# Reading a nanobody interface on a DUF3764 domain, one swap at a time

Phe39 is the most distinctive residue of this site: a large aromatic side chain on a helix of the target, with Glu38 and Ala37 just before it. The target is a DUF3764 domain-containing protein from unclassified Synechococcus, and the sequence shown may be one domain of it. The binder is a nanobody, numbered sequentially along the chain shown. Both the structures and the effects on binding described here are computed predictions; nothing was measured.

Target sequence: MSVLVMTVTTVITLKINVPFSEWVKSFDSDLGAQRHAEFGIKPLYRGVSKADRSKIVVIHQAPEGAADAFIQKYGEWISSHGVDLSTAEVGEWLEE

Starting nanobody sequence: EVQLVESGGGLVQAGGSLRLSCVASGIIISYQPMAWYRQPPGNERDWVATITSDSTYYADSVKGRFTVSRDNAKNTLYLQMNSLEPEDTATYYCWDPVTDIWGQGTLVTVSS

Backbone model:
């Protein structure tokens, strides 16, 4: 029996230990774009919390499970740019 | 029980073309994200292309020369490789990024 994989909206919150402007350089980089594309991930939004400048949100359109797989494969790279992956919360949302 | 089986590799002269196939079983690829990677001799695997339900993505090194596609009736992923260069010599793998399942690979050798 075959399993279908849905396209979802993925919302990820994380803490960073560098300024948002520094983290954005990595997220917006050509390498970042390639690595997202490897997983079929379309970044839709990146932002920082008004109340807590160390907390960020990233929103993707992506295949179900792709955000978790991306983090698993590229976690060292993500961490090297100031992300504390132990704080990551990933949610997948359906658009109906 | 998911299996991915690549075929279509071989020896080709620079400037030539090849079409690789990856037949899937245990999954239905029509809305599945699927990818091609390649491993040049003595090097790490490099990403080549990804296809999703609505989009295709390519590494810069292959844009304009390679096309990823699929035939949903045959549950088969394709990689059309045109204008091949010796640097394209590698074992080519299909990959399901979500389940982390890889095929066995098919060797492409591009001679100058």
């Amino acid at each position: 029996m075959s399993v279908l994989v849905m396209t979802v909206t993925t919302v990820i919150t994380l803490k960073i230990n560098v300024p948002f402007s520094e983290w954005v350089k990595s997220f917006d980089s050509d390498l970042g774009a390639q690595r997202h594309a490897e997983f079929g991930i379309k970044p839709l939004y990146r932002g920082v919390s008004k109340a807590d400048r160390s907390k960020i949100v990233v929103i993707h359109q992506a295949p179900e499970g792709a955000a978790d797989a991306f983090i698993q494969k590229y976690g060292e790279w993500i961490s090297s740019h100031g992300v504390d992956l132990s704080t990551a919360e990933v949610g997948e949302w359906l658009e109906e | 029980e998911v299996q991915l089986v690549e075929s279509g590799g071989g020896l080709v002269q620079a400037g030539g073309s090849l079409r690789l196939s990856c037949v899937a079983s245990g999954i239905i690829i029509s809305y599945q994200p699927m990818a091609w990677y390649r491993q040049p001799p003595g090097n790490e695997r490099d990403w080549v292309a990804t296809i999703t339900s609505d989009s295709t993505y390519y590494a810069d090194s292959v844009k304009g020369r390679f096309t990823v596609s699929r035939d949903n009736a045959k549950n088969t992923l394709y990689l059309q490789m045109n204008s091949l260069e010796p640097e394209d010599t590698a074992t080519y793998y299909c990959w399901d990024p979500v389940t982390d399942i890889w095929g066995q690979g098919t060797l492409v050798t591009v001679s100058s």

In the starting model, the binder's Trp95 and Pro97 rest against Phe39. Tyr37 hydrogen-bonds to Glu38 and Lys73, Thr50 to the backbone of Glu38, and Ser55 to Lys42. Trp47 lies along Gln34, Ala37 and Glu38. Tyr57 covers Ala37, Gly40 and Lys42, while Thr52 meets Gly40 and Pro63, and Pro33 also meets Pro63. Each candidate below changes the best design so far, called the parent sequence.

## Tyr57 to Phe

Tyr57 sits in CDR2, over target residues Ala37, Gly40 and Lys42. What if it loses only its hydroxyl group?

The swap is disfavored by the calculation, and the parent sequence stays as it was. No reliable placement emerges for Phe57, so there are no new contacts to compare. The ring is kept, so the missing hydroxyl may matter here, but the contacts don't show how.

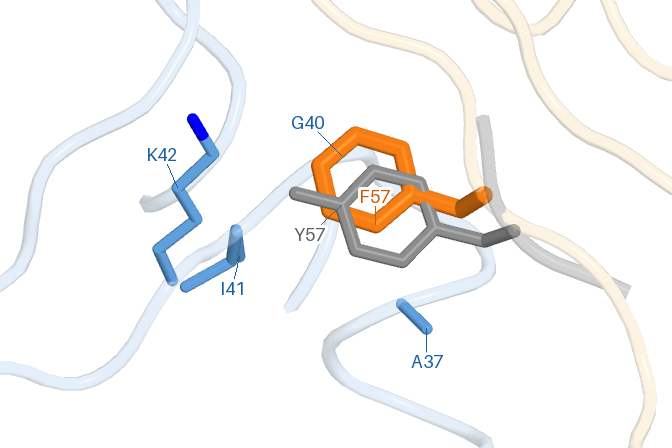
Tyr57 to Phe, with the old side chain in gray, the new one in orange and target residues Ala37, Gly40, Ile41 and Lys42 in blue. Here and below, any dashes link polar atoms that lie close in one sampled model; the description keeps to bonds found in a majority of the models.

## Pro33 to Gly

Pro33, in CDR1, rests against the target's Pro63. Can glycine, with no side chain, take its place?

This candidate ranks worse than the parent sequence and is set aside. The model gives no dependable position for Gly33. A likely reason is that glycine has nothing to offer Pro63 in place of the proline ring.

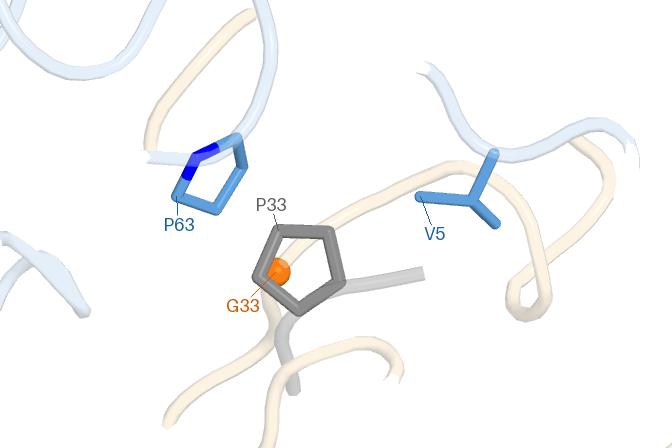
Pro33 to Gly, drawn with target residues Val5 and Pro63.

## Tyr57 to Arg

Would a long, positively charged side chain work at position 57, where the tyrosine touches Ala37, Gly40 and Lys42?

Predicted affinity is much lower, and Tyr57 remains. The modelled arrangement around Arg57 is too uncertain to read. Arginine and the target's Lys42 are both positive, so repulsion probably contributes.

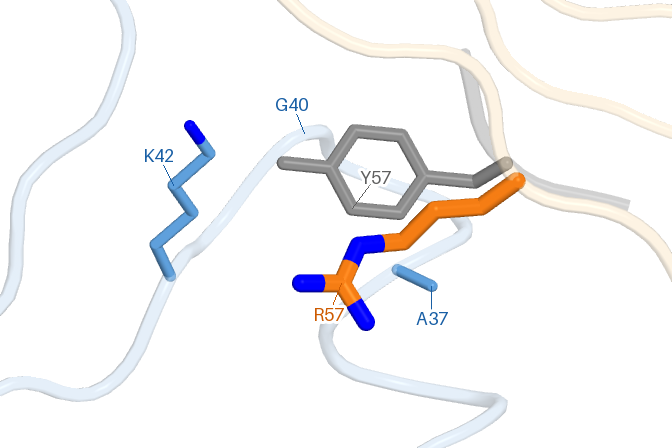
Tyr57 to Arg, drawn with target residues Ala37, Gly40 and Lys42.

## Ile28 to Met and Thr52 to Ser

Two swaps arrive together. Ile28, in CDR1, has no steady contact with the target; Thr52, in CDR2, touches Gly40 and Pro63. What does the pair do?

Together they are expected to hurt badly, and neither is carried forward. Neither new side chain settles into a trustworthy position. Serine lacks threonine's methyl group, which may weaken the contact with Pro63, but the pair cannot show which swap is responsible.

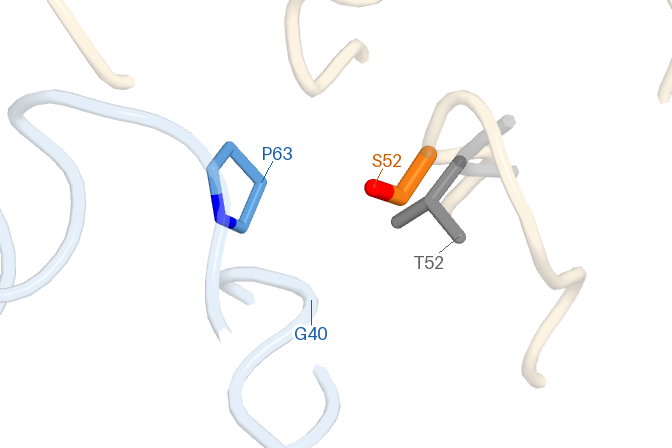
Thr52 to Ser, drawn with target residues Gly40 and Pro63.

## Pro97 to Phe

Pro97, in CDR3, lies against the target's Phe39. What changes if a larger, aromatic side chain replaces it?

The calculation favors this swap, and Phe97 joins the parent sequence. Phe97 still meets Phe39 and now reaches Gly65, Ala66 and Ala69 as well. The whole pose shifts: Asp60 gains contact with Gln34, including a hydrogen bond from its backbone, while Tyr37 loses its hydrogen bond to Lys73 and Trp95 leaves Phe39. The wider apolar contact is a plausible reason for the gain.

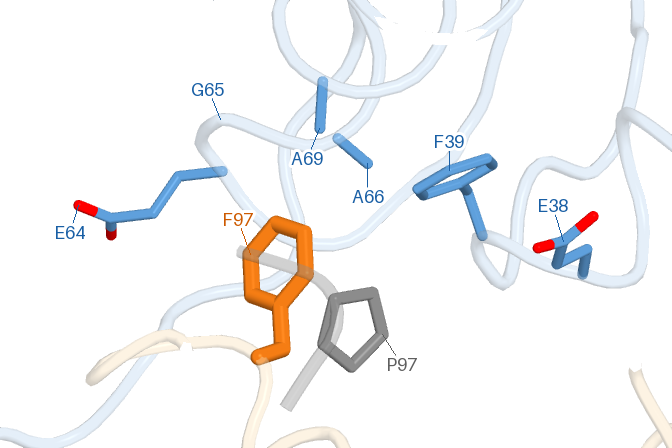
Pro97 to Phe, drawn with target residues Glu38, Phe39, Glu64, Gly65, Ala66 and Ala69.

## Ser55 to Met

Ser55, in CDR2, hydrogen-bonds to the target's Lys42. Does it matter if methionine, which is longer and mostly apolar, stands there instead?

The predicted effect is close to neutral, so the parent sequence keeps Ser55. Met55 has no steady contact with the target, and the bond to Lys42 is gone. Elsewhere Trp47 picks up Gln34 and Val98 picks up Val5, while Tyr31 lets go of Leu4. These small gains may offset the lost bond.

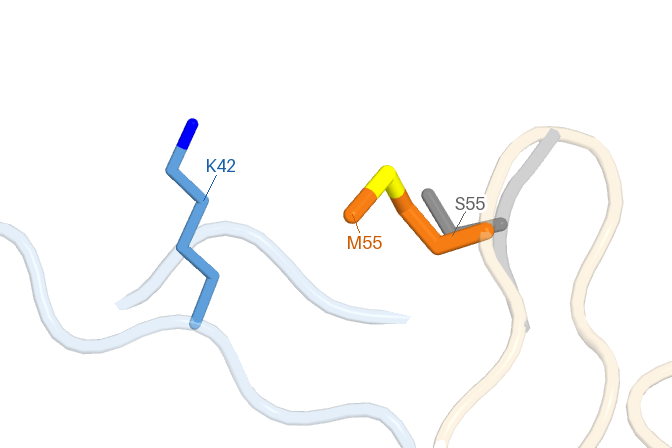
Ser55 to Met, drawn with target residue Lys42.

## Thr52 to Ala

In the current parent sequence, Thr52 makes only light contact with Gly40 and Pro63. Is it then safe to trim it to alanine?

No: this candidate ranks far worse, and Thr52 stays. The model cannot place Ala52 with confidence. Alanine is smaller and lacks the hydroxyl, but such light contacts do not explain so large a predicted drop.

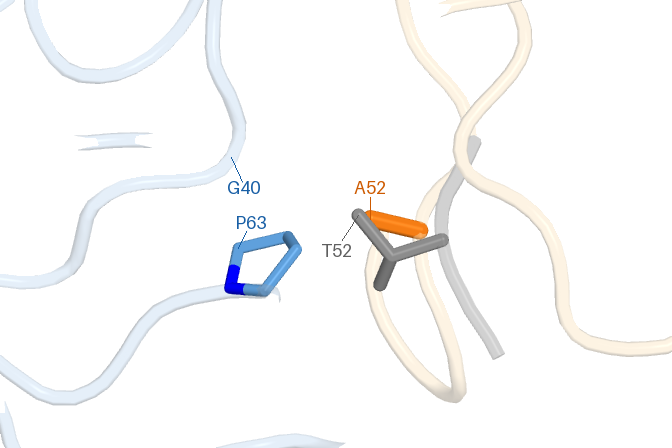
Thr52 to Ala, drawn with target residues Gly40 and Pro63.

## Tyr57 to Gln

Tyr57 now rests on Ala37 and Gly40. Could glutamine, polar but uncharged, do the same job?

The predicted effect is strongly negative, and the swap is dropped. Gln57 has no well-defined position in the model. It lacks the aromatic ring that lay over this small, mostly apolar patch, which is a reasonable suspect.

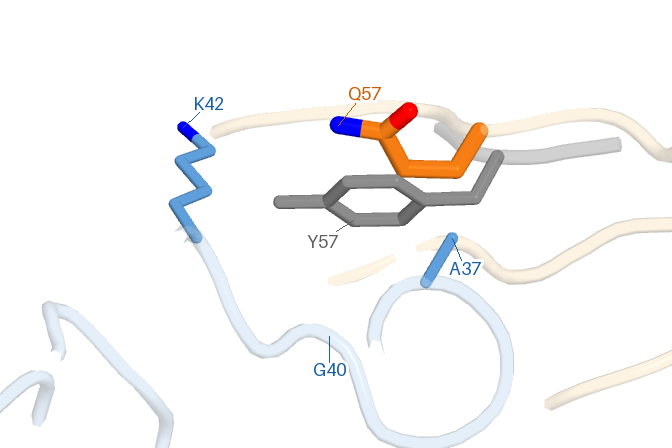
Tyr57 to Gln, drawn with target residues Ala37, Gly40 and Lys42.

## Tyr57 to Ser

What if position 57 keeps a hydroxyl group but loses the ring?

Serine is expected to hurt, so Tyr57 is retained. Here the new contacts can be read: Ser57 touches Ala37 and hydrogen-bonds to its backbone, but no longer reaches Gly40. Trp47 gains Gln34, while Ser55 loses its hydrogen bond to Lys42. The new bond seems not to repay the lost bulk.

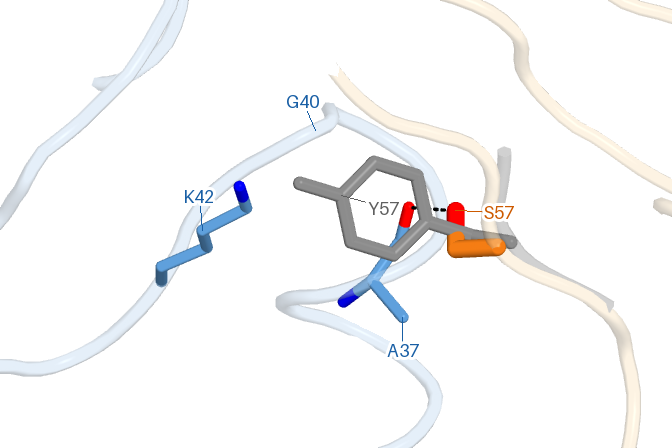
Tyr57 to Ser, drawn with target residues Ala37, Gly40 and Lys42.

## Tyr57 to Asn

Asparagine is larger than serine and also polar. How does it fare at position 57?

It ranks worse than the parent sequence and is not kept. Asn57 holds on to Ala37 but leaves Gly40, and Ser55 again loses its bond to Lys42. Val98 gains contact with Val5. As with serine, the side chain is probably too small to cover what the tyrosine covers.

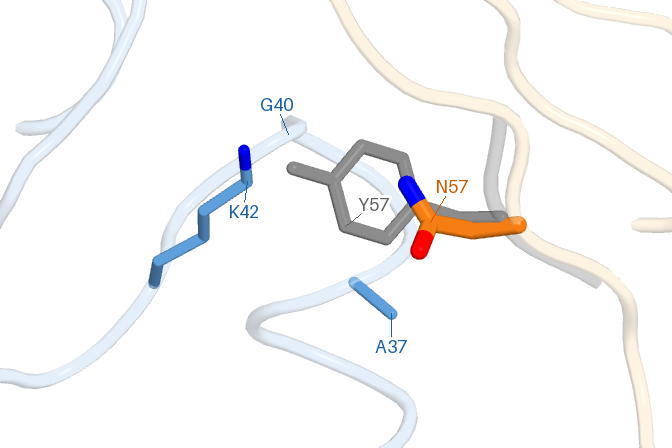
Tyr57 to Asn, drawn with target residues Ala37, Gly40 and Lys42.

## Tyr31 to Val

Tyr31, in CDR1, rests on the target's Leu4. Will valine, smaller but still apolar, serve as well?

Predicted affinity is lower, and Tyr31 remains in the parent sequence. Val31 still meets Leu4, and the backbone of Gly26 even gains a hydrogen bond with the backbone of Met1. The listed contacts therefore don't account for the result, though valine's smaller surface may play a part.

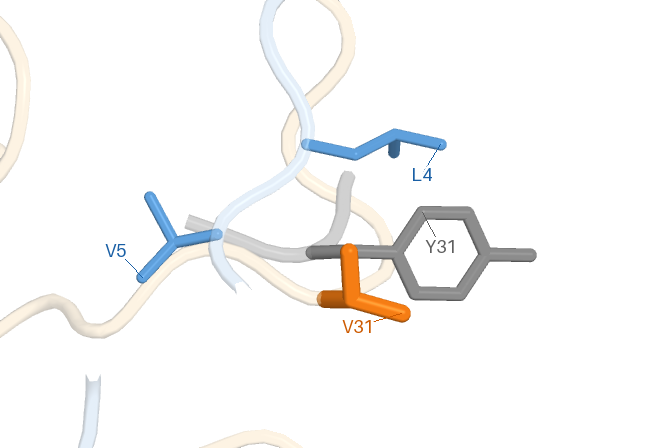
Tyr31 to Val, drawn with target residues Leu4 and Val5.

## Phe97 to Ile

Phe97 spans Phe39, Gly65, Ala66 and Ala69. What happens when a branched, non-aromatic side chain takes over?

The candidate ranks better, and Ile97 is carried forward. Ile97 itself touches only Phe39, and Asp60 loses its contacts with Gln34. In exchange, Tyr37 regains its hydrogen bond to Lys73, Trp47 meets Gln34 and Trp95 returns to Phe39. Those regained contacts may outweigh the narrower reach of position 97.

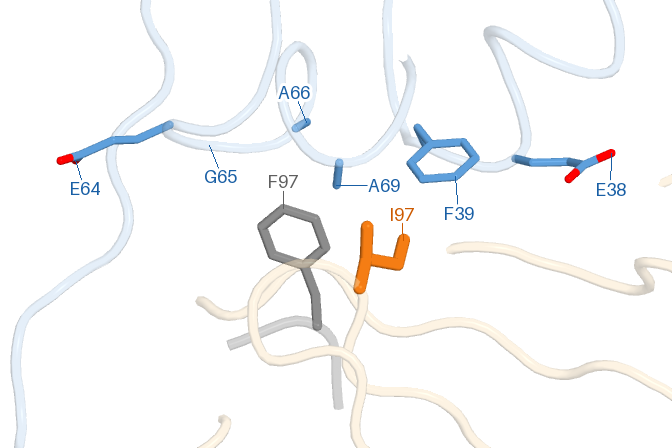
Phe97 to Ile, drawn with target residues Glu38, Phe39, Glu64, Gly65, Ala66 and Ala69.

## Tyr31 to Lys

What does a positive charge do at position 31, where the tyrosine rests on Leu4?

It is strongly disfavored by the calculation, and the parent sequence is unchanged. Lys31 leaves Leu4 and only grazes Val5. A charged side chain beside apolar leucine and valine is a poor chemical match, which probably explains much of the loss.

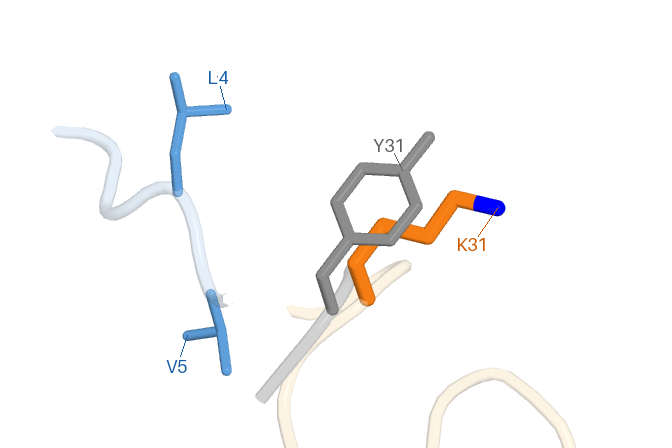
Tyr31 to Lys, drawn with target residues Leu4 and Val5.

## Gln32 to His and Tyr57 to Phe

Two swaps come together again. Gln32, in CDR1, lightly touches Val3 and Val5, and Tyr57 rests on Ala37 and Gly40. How does the parent sequence respond to both?

As a pair they are favored, and both are carried forward. His32 hydrogen-bonds to Ser2, and Phe57 covers Ala37, Gly40 and Lys42. Nearby, Tyr31 gains Ser2 and Val3, and the backbone of Ile28 hydrogen-bonds to Ser2; Tyr37 loses its bond to Lys73. Phe57 ranked worse when tried alone in the starting design, but the parent sequence has changed since, so the credit cannot be divided.

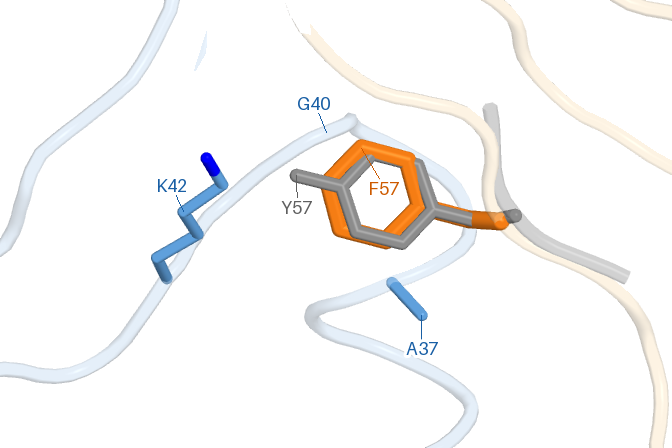
Tyr57 to Phe, drawn with target residues Ala37, Gly40 and Lys42.

## Tyr31 to Asp

Tyr31 now touches Ser2, Val3 and Leu4, and its backbone hydrogen-bonds with that of Val5. Can a small, negatively charged side chain replace it?

The predicted effect is negative, and Tyr31 is kept. Asp31 hydrogen-bonds to Ser2 and still meets Val3 and Leu4, with the backbone bond intact. Tyr37 regains its bond to Lys73, but His32 loses Ser2 and the backbone of Asp60 loses Gln34. Trading an aromatic ring for a charge beside apolar residues is the likely cost.

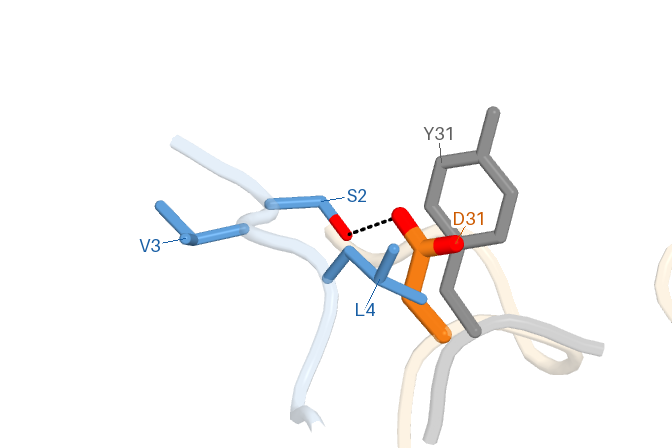
Tyr31 to Asp, drawn with target residues Ser2, Val3 and Leu4.

## Ile97 to Phe

In the current model, Ile97 makes only slight contact with Glu38. What does phenylalanine do here, now that His32 and Phe57 are in place?

It ranks better, so Phe97 enters the parent sequence. It again spans Phe39, Gly65, Ala66 and Ala69. The costs are Asp54's salt bridge with Lys42 and Val98's contact with Val5. The broad apolar contact probably helps, though isoleucine was preferred before positions 32 and 57 changed, so the best choice seems to depend on its surroundings.

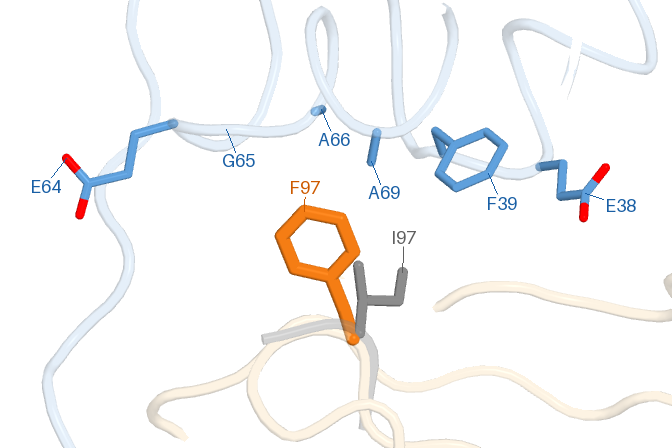
Ile97 to Phe, drawn with target residues Glu38, Phe39, Glu64, Gly65, Ala66 and Ala69.

## Phe57 to Glu and Tyr58 to Asp

Phe57 covers Ala37, Gly40 and Lys42, while neighboring Tyr58 lightly touches Gln34. What if both become negatively charged?

The pair is expected to hurt, and neither swap is kept. Glu57 retains only Ala37, despite the positive Lys42 nearby, and Asp58 still just brushes Gln34. Asp54 gains a hydrogen bond to Thr7, but Thr52 loses Pro63. The lost apolar cover at position 57 is one likely cause; the separate effect of Asp58 is unknown.

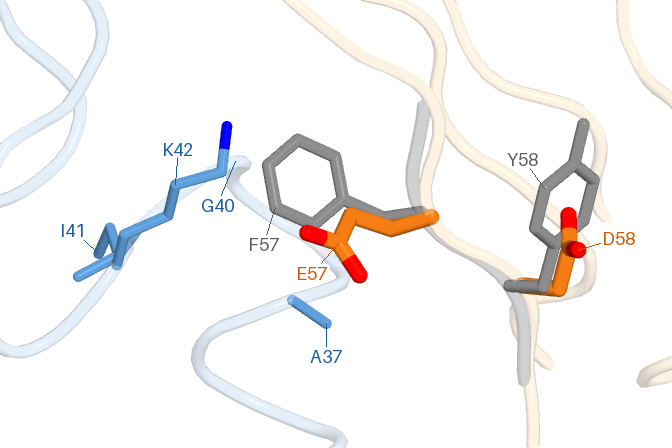
Phe57 to Glu and Tyr58 to Asp, drawn with target residues Ala37, Gly40, Ile41 and Lys42.

## Phe97 to Leu

Is the ring of Phe97 essential, or will leucine do?

The two are ranked about level, and the parent sequence keeps Phe97. Leu97 touches Phe39 but gives up Gly65, Ala66 and Ala69. Trp95 moves back onto Phe39, and Asp54 hydrogen-bonds to Thr7, which may balance the loss.

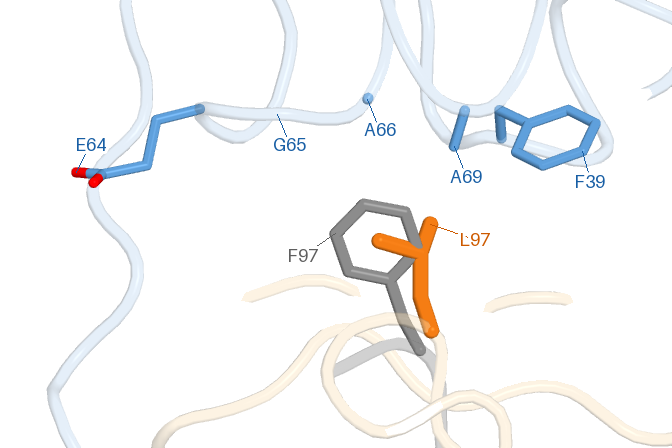
Phe97 to Leu, drawn with target residues Phe39, Glu64, Gly65, Ala66 and Ala69.

## The best design overall

The best design is the parent sequence left after that last comparison. It differs from the start by Gln32 to His, Tyr57 to Phe and Pro97 to Phe, and it ranks far better in the predictions.

Final nanobody sequence: EVQLVESGGGLVQAGGSLRLSCVASGIIISYHPMAWYRQPPGNERDWVATITSDSTFYADSVKGRFTVSRDNAKNTLYLQMNSLEPEDTATYYCWDFVTDIWGQGTLVTVSS

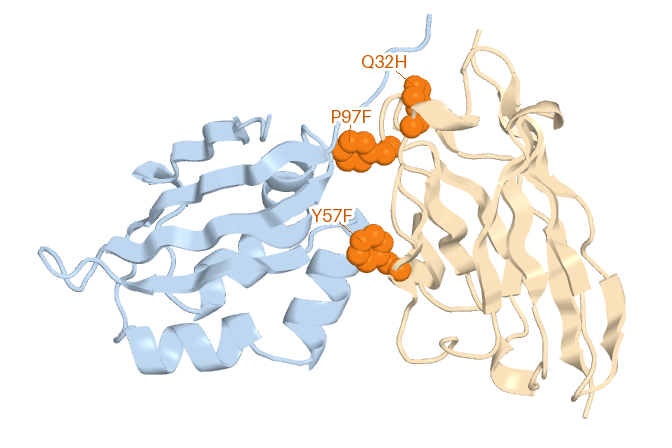
The whole final complex, with the target in pale blue, the binder in pale orange and the side chains that differ from the start as orange spheres.

## What this target wants from a binder

The predictions favor a mostly apolar surface, held in place by a few polar contacts. Opposite Phe39, position 97 calls for a sizable apolar side chain. Phenylalanine outranks the original proline, but isoleucine and leucine can compete, depending on the rest of the sequence.

Position 57 wants a broad aromatic ring over Ala37 and Gly40. Arginine, glutamine, serine and asparagine all rank worse than tyrosine there, and glutamate does no better in its paired test. Phenylalanine is favored only alongside His32, whose own contribution was never isolated.

At position 31, tyrosine suits the strand and loop around Ser2 to Val5 better than valine, aspartate or, worst of all, lysine. Keep Thr52, since alanine ranks far worse and serine does too in a paired test, and prefer Pro33 to glycine. Position 55 is more tolerant: serine's bond to Lys42 looks useful, yet methionine ranks about level.

Tyr37, Trp47, Thr50 and Asp60 also hold the final model together, through Glu38, Ala37 and Gln34. They were never changed, so their importance is inferred from contacts alone. Above all, the predictions advise against placing charge where the target offers apolar surface, and against assuming that a new hydrogen bond will repay lost bulk.